Student: The target is an ATPase from Arthrobacter, though the sequence may cover only one domain of it. The binder is a 71-residue minibinder.
Target sequence: MSGLFSHAAPEPAGGGTGADIRASVRVPADVADAFSGFTEHLHLWWPGAELSVWGAGSFFDLEGGVFVETSADDEEAVWAEVIEREDQREGHRAVSLLWRHRPGPFPATTVELSFDGVGGAAPATTVDLVHGGWPREEGPDGLRGRYEGFWPLALAKYARFMGGAV
Starting binder: RRRRRRRLTRRERARERLKLLLEGDPKFALRLLRFAEDPDLADFVFDVLAKVFRKNGLRREEREVRRRRRR

Predicted structure:
């Protein structure tokens, strides 16, 4: 170990250093269908009772690069914005979201999703989620911990929508 | 006074995409009914399936879908 750098990662430039939240499922669908099921059909599987502004009656949709919750009274809350998308590669899709948690001043974090086809006769896709960028100075008081429990539950519902985990 | 012709809401656009998927893959649609937790969405899926079964002469399946929808 020498100088200002060690074998540990370099100090992050302006980002948070809270531990990433990771979740993963494998679904019995090809990459295009797994990606579409996540990005175009959120309203069918999103667990609104677990994470929403207006509860289980809310409508969730990712359209035009914006992840929006709509109430029964047509009020809207922006949860996230797409900041990167990879959808041209064979066997792979990805989307990165600037995640805003709720309408309000909480610092944004990043949710990254990757969809990687599994070789074989039957279609299958591994879906990996990483929720990172947690602010150092806030710690994980409730909000990060809430997402630690939420993402595995959400991916389990998504996998059931897609035909069950494999 | 002006009407917004042909303007679909987010819900309507999502339902149109779903309708096309259900019409193209009725077996997927049947699996979706086991998952649908939103009553309004379930009603929409039932309506599309009943039409698909009717179009294809699948009267028993159509009646079963309509029976399940009652409750």
């Amino acid at each position: 170990m020498s100088g200002l750098f060690s074998h540990a990662a370099p100090e992050p430039a302006g980002g948070g250093t809270g531990a990433d939240i990771r979740a993963s499922v494998r679904v019995p669908a090809d990459v295009a269908d797994a990606f579409s099921g996540f990005t175009e059909h959120l309203h069918l599987w999103w667990p609104g009772a677990e994470l929403s502004v207006w509860g289980a009656g809310s409508f969730f949709d990712l359209e035009g690069g914006v992840f929006v919750e709509t109430s029964a009274d047509d009020e809207e809350a922006v949860w996230a914005e797409v900041i990167e998308r990879e959808d041209q590669r064979e066997g792979h899709r990805a989307v990165s979201l600037l995640w805003r948690h709720r309408p309000g001043p909480f610092p944004a974090t990043t949710v990254e999703l990757s969809f990687d086809g599994v070789g074989g006769a039957a279609p299958a896709t591994t879906v990996d989620l990483v929720h990172g960028g947690w602010p150092r100075e806030e710690g994980p008081d409730g909000l990060r911990g809430r997402y630690e429990g939420f993402w595995p539950l959400a991916l389990a519902k998504y996998a059931r929508f897609m035909g069950g985990a494999v | 006074r002006r009407r917004r012709r042909r303007r679909l809401t987010r819900r309507e656009r999502a339902r149109e995409r779903l309708k096309l998927l259900l019409e193209g893959d009725p077996k997927f649609a049947l699996r979706l009914l086991r998952f649908a937790e939103d009553p309004d969405l379930a009603d929409f899926v039932f309506d599309v399936l009943a039409k698909v079964f009717r179009k294809n002469g699948l009267r028993r399946e159509e009646r079963e879908v309509r029976r399940r929808r009652r409750r």
How does the starting design sit on the target?

Tutor: The model doesn't settle on a placement, so no starting contact can be trusted. What the sequence does show is a small helical protein, very rich in arginine at both ends, with greasy residues through the middle. Everything here, structures and outcomes alike, is computed; nothing has been measured in a laboratory.

Student: F35 is in the binder's second helix. What happens with F35→L?

Tutor: The design is predicted to bind about as well as the starting one, so the baseline stays put. Leucine keeps the position greasy but gives up the aromatic ring. With no reliable placement before or after, the contacts can't say whether that ring matters.

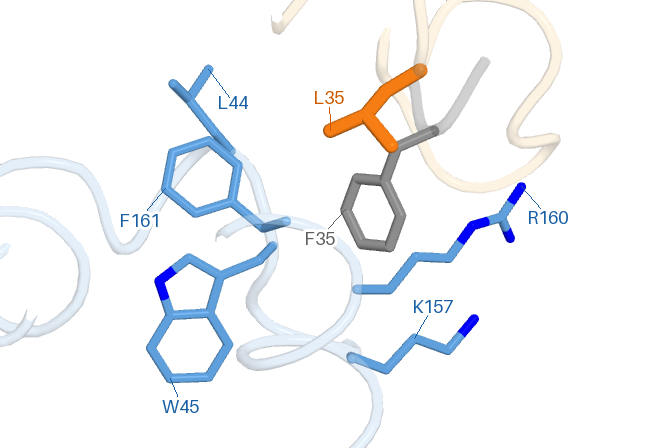
Close-up of F35→L, with the target's L44, W45, K157, R160 and F161 drawn; the old side chain is gray, the new one orange and the target's residues blue. In every panel, a dashed line is a polar contact in that particular model; only those that persist from model to model count as bonds in the text.

Student: Next is R11→H/R17→L, both in the first helix. Does that pair help?

Tutor: It is predicted to bind worse, and the baseline is unchanged. Leucine removes a positive charge, and histidine is usually less charged than arginine. Lost charge may contribute, but neither residue has a dependable position in the model, and the pair can't be separated.

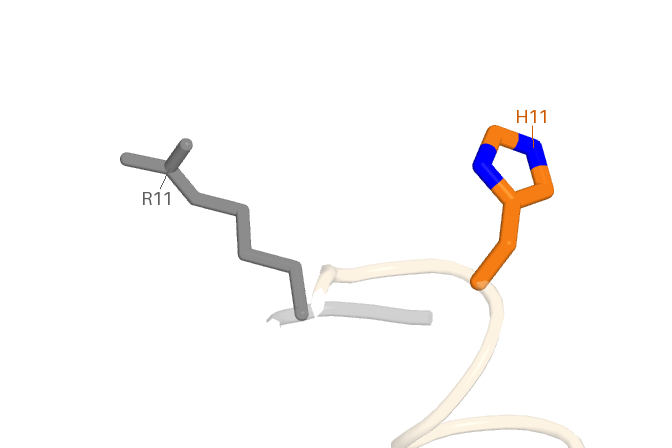
Close-up of R11→H, with the old binder laid onto the new pose; no target residue is close enough to be drawn.

Student: Back at position 35, what about F35→Y, which keeps the ring and adds a hydroxyl?

Tutor: No real change: this design is predicted to bind about as well as the baseline, which stands. Again there is no trustworthy placement on either side of the comparison, so the result says little about what the hydroxyl would meet.

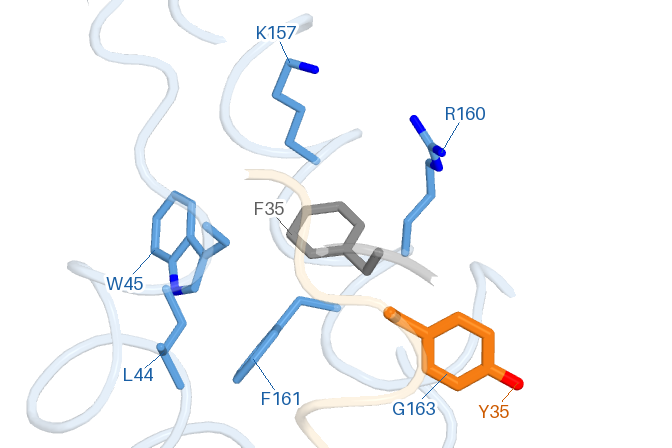
Close-up of F35→Y, with the target's L44, W45, K157, R160, F161 and G163 drawn.

Student: K19→V puts a small greasy side chain in place of a charged one in the first helix. How does it fare?

Tutor: It is predicted to bind far better, and it becomes the baseline. The model now places the binder well enough for contacts to be read, yet V19 itself has no lasting contact with the target. The gain is therefore probably indirect, and the contacts don't show how it arises.

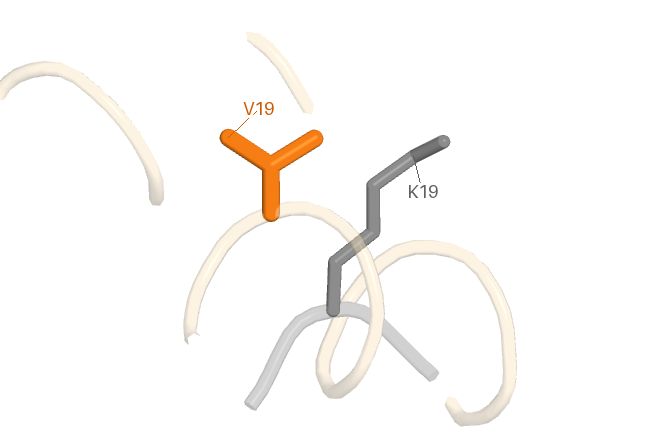
Close-up of K19→V; no target residue is close enough to be drawn.

Student: R13 is also in the first helix. Both side chains are positive in R13→K, so is the substitution harmless?

Tutor: Not by the predictions: it is predicted to bind worse, and the baseline remains. R13 forms a salt bridge with the target's E63 and also packs against it. K13 keeps the salt bridge but not the packing, perhaps because lysine's charged end is smaller. Nearby, the binder's R10 trades a salt bridge with the target's E76 for a hydrogen bond to the backbone of E63.

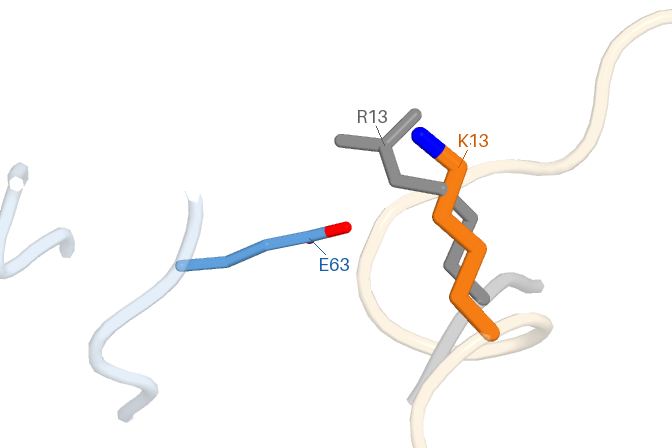
Close-up of R13→K, with the target's E63 drawn.

Student: What about F44→M in the third helix, one greasy residue for another?

Tutor: That design is predicted to bind worse, so it isn't carried forward. F44 lies against the target's H43 and F59, whereas M44 reaches only H43. Methionine is greasy but has no ring, which may suit this aromatic neighbourhood less well. R10's salt bridge with E76 also goes missing.

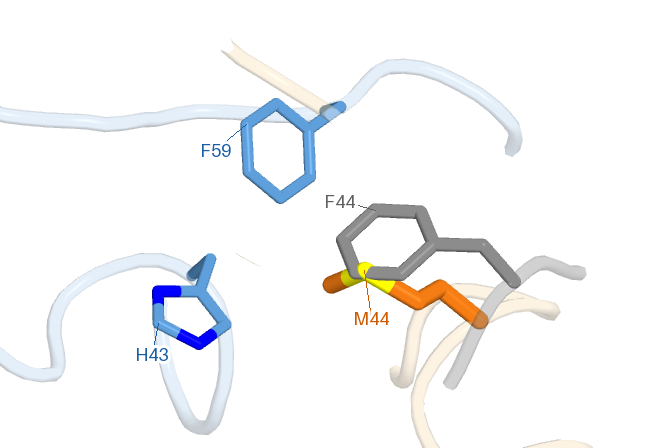
Close-up of F44→M, with the target's H43 and F59 drawn.

Student: R70→A is near the very end of the chain, in the fourth helix. Can it matter?

Tutor: It is predicted to bind better, and it joins K19→V in the baseline. Neither R70 nor A70 keeps any contact with the target. Elsewhere, R10 swaps its salt bridge with E76 for a hydrogen bond to the backbone of the target's V66. That shift doesn't clearly explain the gain.

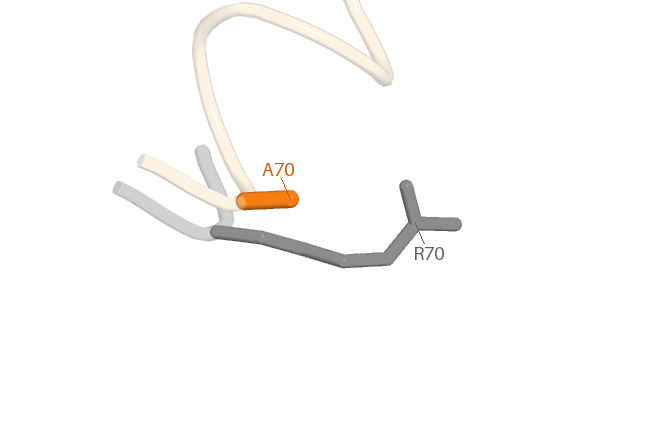
Close-up of R70→A; no target residue is close enough to be drawn.

Student: Now R11→V/R31→H, one substitution in the first helix and one in the second. What do they do together?

Tutor: Together they are predicted to bind worse, leaving the baseline as it was. R11 packs against the target's F59, bonds to the backbone of S71 and forms a salt bridge with D74; V11 keeps only the F59 contact. H31 still hydrogen-bonds to the backbone of the target's F161, as R31 did, and packs against it too. The lost charge at 11 is the more visible deficit, but the pair doesn't prove it is the cause.

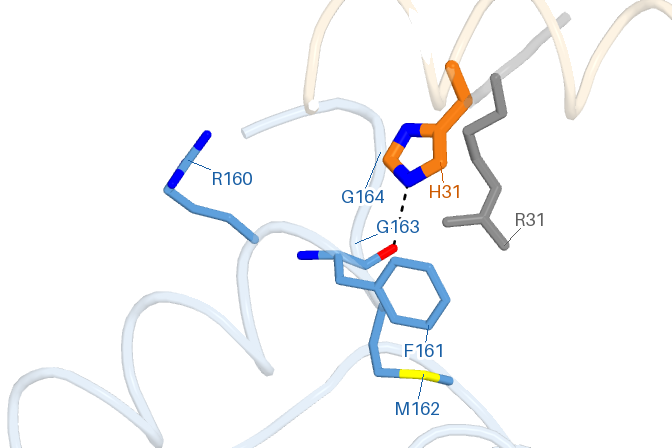
Close-up of R31→H, with the target's R160, F161, M162, G163 and G164 drawn.

Student: L41 sits in the loop before the third helix. How does L41→N do?

Tutor: This design is predicted to bind far worse, and the baseline holds. L41 packs against the target's L44, a greasy pairing. With asparagine there, the model no longer commits to a placement. A polar side chain may be a poor replacement beside L44.

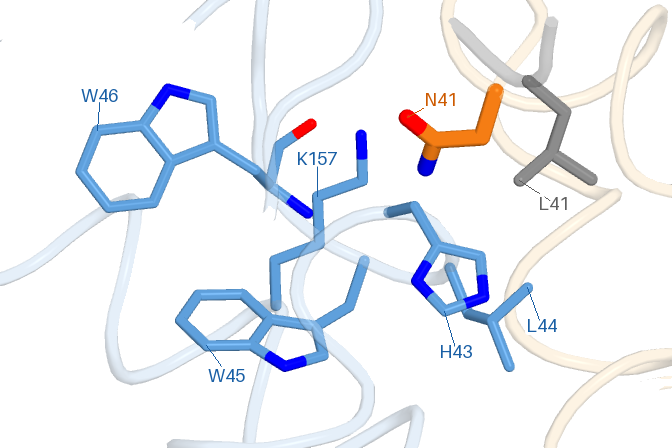
Close-up of L41→N, laid onto the earlier design's pose, with the target's H43, L44, W45, W46 and K157 drawn.

Student: A42 is next door, at the start of the third helix. Does A42→K gain anything from its longer reach?

Tutor: It gains contacts, but it is predicted to bind far worse, so the baseline stays. A42 rests against the target's F59. K42 instead hydrogen-bonds to the backbone of A56 and S58, while R10 loses its salt bridge with the target's D61. The long, charged side chain may not fit where a small one did, and the new bonds evidently don't compensate in the prediction.

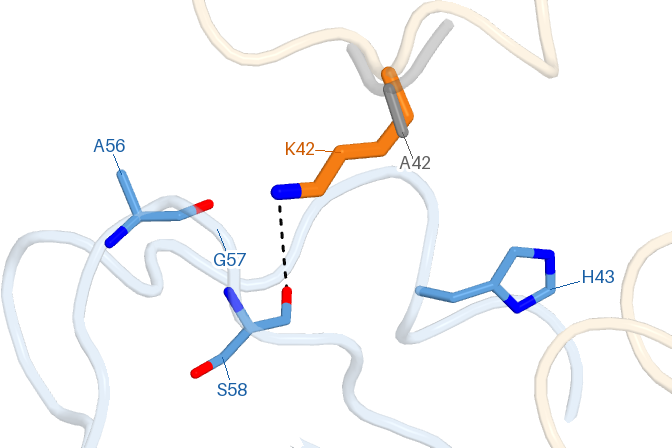
Close-up of A42→K, with the old binder laid onto the new pose and the target's H43, A56, G57 and S58 drawn.

Student: L21→K puts a charge in the first helix. Is that tolerated?

Tutor: It is predicted to bind worse, and the baseline doesn't move. Both L21 and K21 pack against the target's H41, so the local contact survives. Salt bridges from R10 to D61 and from R11 to D74 disappear, though R10 picks up E76. Lysine's charge may simply suit this spot less well than leucine's greasy surface.

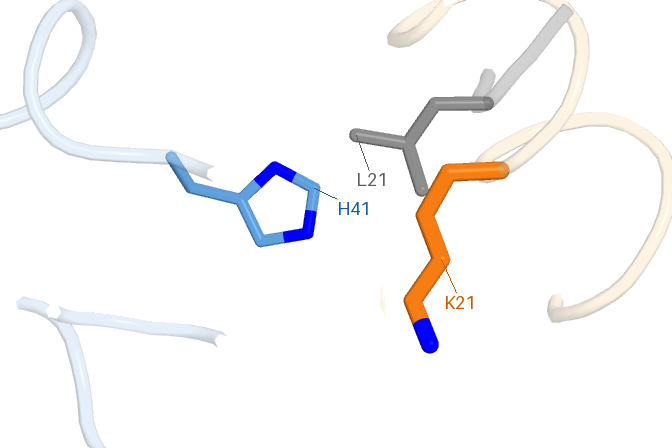
Close-up of L21→K, with the target's H41 drawn.

Student: What if two third-helix positions change at once, as in A42→E/F44→A?

Tutor: The pair is predicted to bind worse, so neither substitution is kept. A42's contact with F59 vanishes, as do F44's contacts with H43 and F59; neither new side chain holds on to the target. Losing greasy surface is a likely factor, but the two effects can't be divided. The binder's A14 does move against H43.

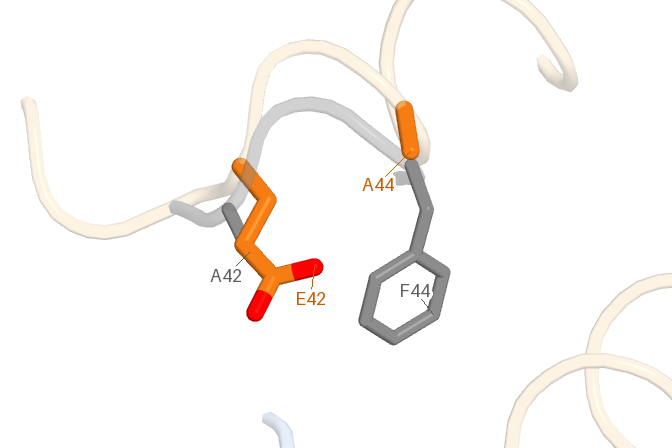
Close-up of F44→A and A42→E, with the old binder laid onto the new pose; no target residue is close enough to be drawn.

Student: And R13→K/F44→L, which keeps the charge at one position and the greasiness at the other?

Tutor: Predicted to bind far worse, it leaves the baseline unchanged. R13's contacts with E63 and F44's with H43 and F59 can no longer be read, because the model finds no reliable placement. Both swaps are conservative on paper, yet each gives up something: arginine's broader charged group, or phenylalanine's ring. Their shares can't be told apart.

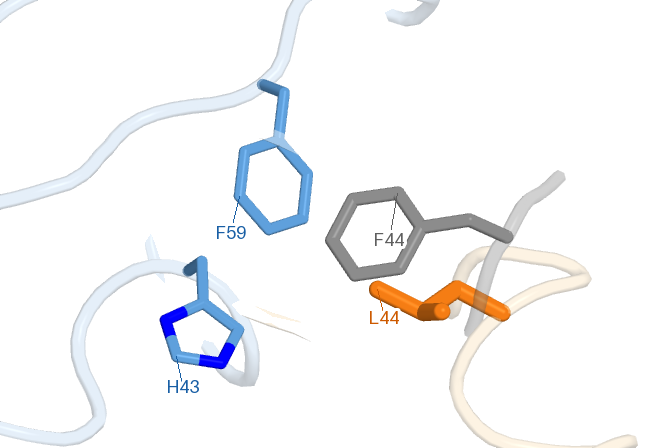
Close-up of F44→L, with the target's H43 and F59 drawn.

Student: R10 keeps coming up. What does R10→P do in the first helix?

Tutor: It is predicted to bind far worse, and R10 stays in the baseline. R10 forms salt bridges with the target's D61 and E63, packs against D61 and V68, and bonds to the backbone of V66. P10 has only a contact with F59. Proline carries no charge to offer those acids, which probably accounts for much of the loss.

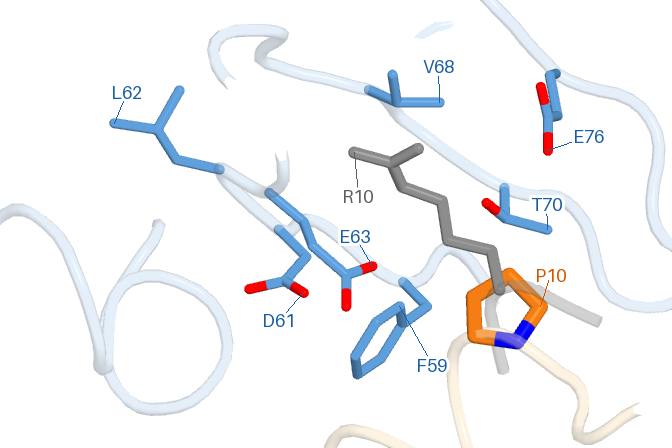
Close-up of R10→P, with the target's F59, D61, L62, E63, V68, T70 and E76 drawn.

Student: Since R11 touches F59, might R11→F make more of that contact?

Tutor: The predictions say otherwise: it is predicted to bind far worse, and the baseline keeps R11. F11 still packs against F59, but the bond to S71's backbone and the salt bridge with D74 are gone. An aromatic side chain can't replace the positive charge, a plausible reason for the drop. F44 also loses its contact with F59.

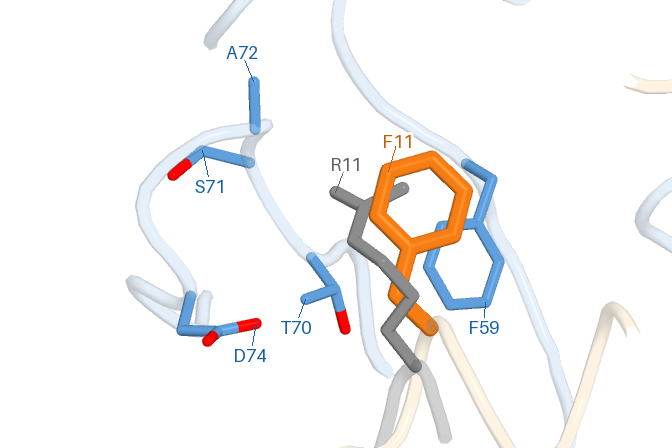
Close-up of R11→F, with the target's F59, T70, S71, A72 and D74 drawn.

Student: A42→N is smaller than the lysine version and uncharged. Is it easier to accommodate?

Tutor: It is still predicted to bind far worse, so A42 remains in the baseline. N42 makes no lasting contact with the target, and the packing on F59 is lost. Polarity may be unwelcome here even without charge. The binder's D38 gains a salt bridge with the target's R160, but D40 loses its bond to the backbone of A49.

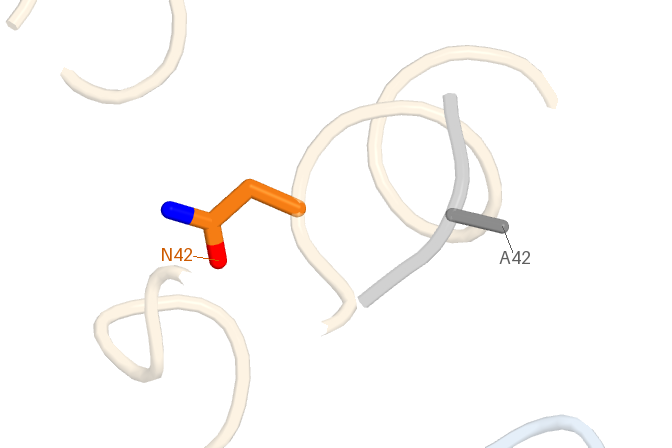
Close-up of A42→N, with the old binder laid onto the new pose; no target residue is close enough to be drawn.

Student: P39 is in the loop after the second helix. What does P39→S change?

Tutor: It is predicted to bind better, and it enters the baseline. P39 only grazes the target's A56, while S39 hydrogen-bonds to K157. Serine's hydroxyl offers polarity that proline's side chain lacks, which may help. D38 also gains its salt bridge with R160, though R31 loses its bond to F161's backbone.

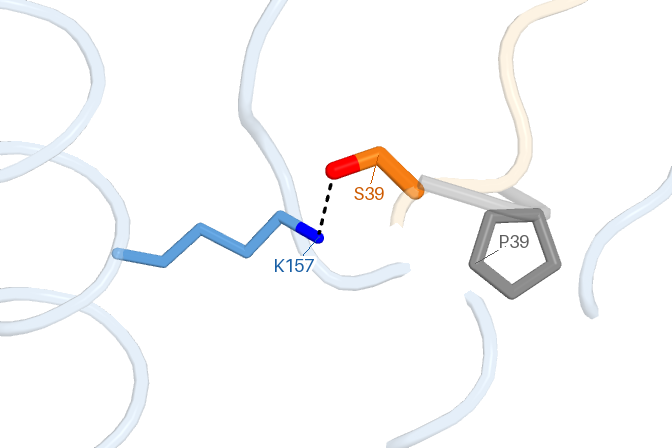
Close-up of P39→S, with the target's K157 drawn.

Student: D38→Y/L41→N changes both sides of that serine, and it brings back N41. What happens this time?

Tutor: The pair is predicted to bind better, and it becomes the baseline. D38's salt bridge with R160 goes, but Y38 packs against R160 and hydrogen-bonds to it, while its own backbone bonds to K157. N41 gives up L44, bonds to H43's backbone and packs against F59. These new contacts may outweigh the losses, which include R11's links to S71 and D74. Asparagine at 41 fared badly alone, before S39 and Y38 were present, so its effect seems to depend on context.

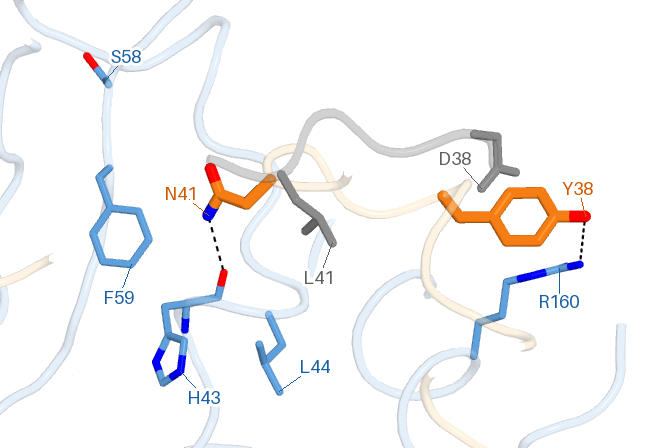
Close-up of L41→N and D38→Y, with the target's H43, L44, S58, F59 and R160 drawn.

Student: Which design is best overall, then?

Tutor: This one, carrying K19→V, R70→A, P39→S, D38→Y and L41→N. It is predicted to bind far better than the starting design, and its modelled placement is confident.
Final binder: RRRRRRRLTRRERARERLVLLLEGDPKFALRLLRFAEYSDNADFVFDVLAKVFRKNGLRREEREVRRRRAR

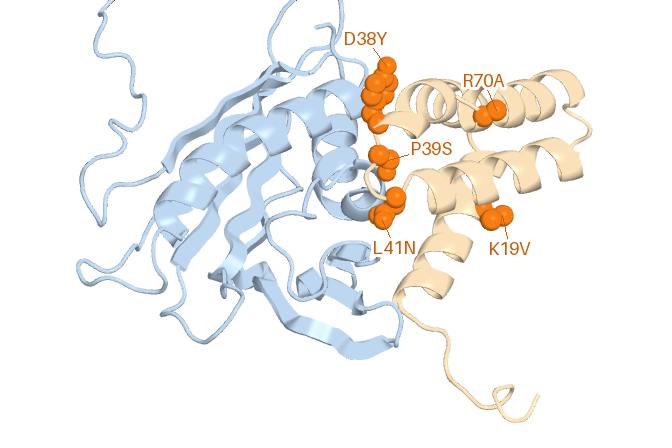
The whole final complex, with the target in pale blue, the binder in pale orange, and the side chains that differ from the start as orange spheres.

Student: So what does this target want from a binder?

Tutor: The predictions favor arginines in the first helix, facing the target's acidic residues. In the final model R10 pairs with E63 and E76, R13 with E63, and R17 with D61 and E63. Proline at 10 and lysine at 13 both do worse. Keeping arginine at 11 is also favored, although its partners shift between models, and the evidence on 17 comes only from a pair.

Greasy contacts matter as well. F44 meets H43, L44 and F59, and no replacement tested there helps, though only methionine was tested alone. L21 is favored over lysine. A42 should stay small and nonpolar: lysine and asparagine each do far worse, and glutamate does worse alongside a second change. F35 packs against W45, K157, R160 and F161, but its variants predate any reliable placement, so its preference remains open.

The loop after the second helix favors polar groups, in the right combination. Serine at 39 helps by itself, while Y38 and N41 are supported only as a pair on top of it. Avoid assuming that N41 works in any setting. Finally, V19 and A70 improve the predictions without touching the target, a reminder that contacts don't explain everything.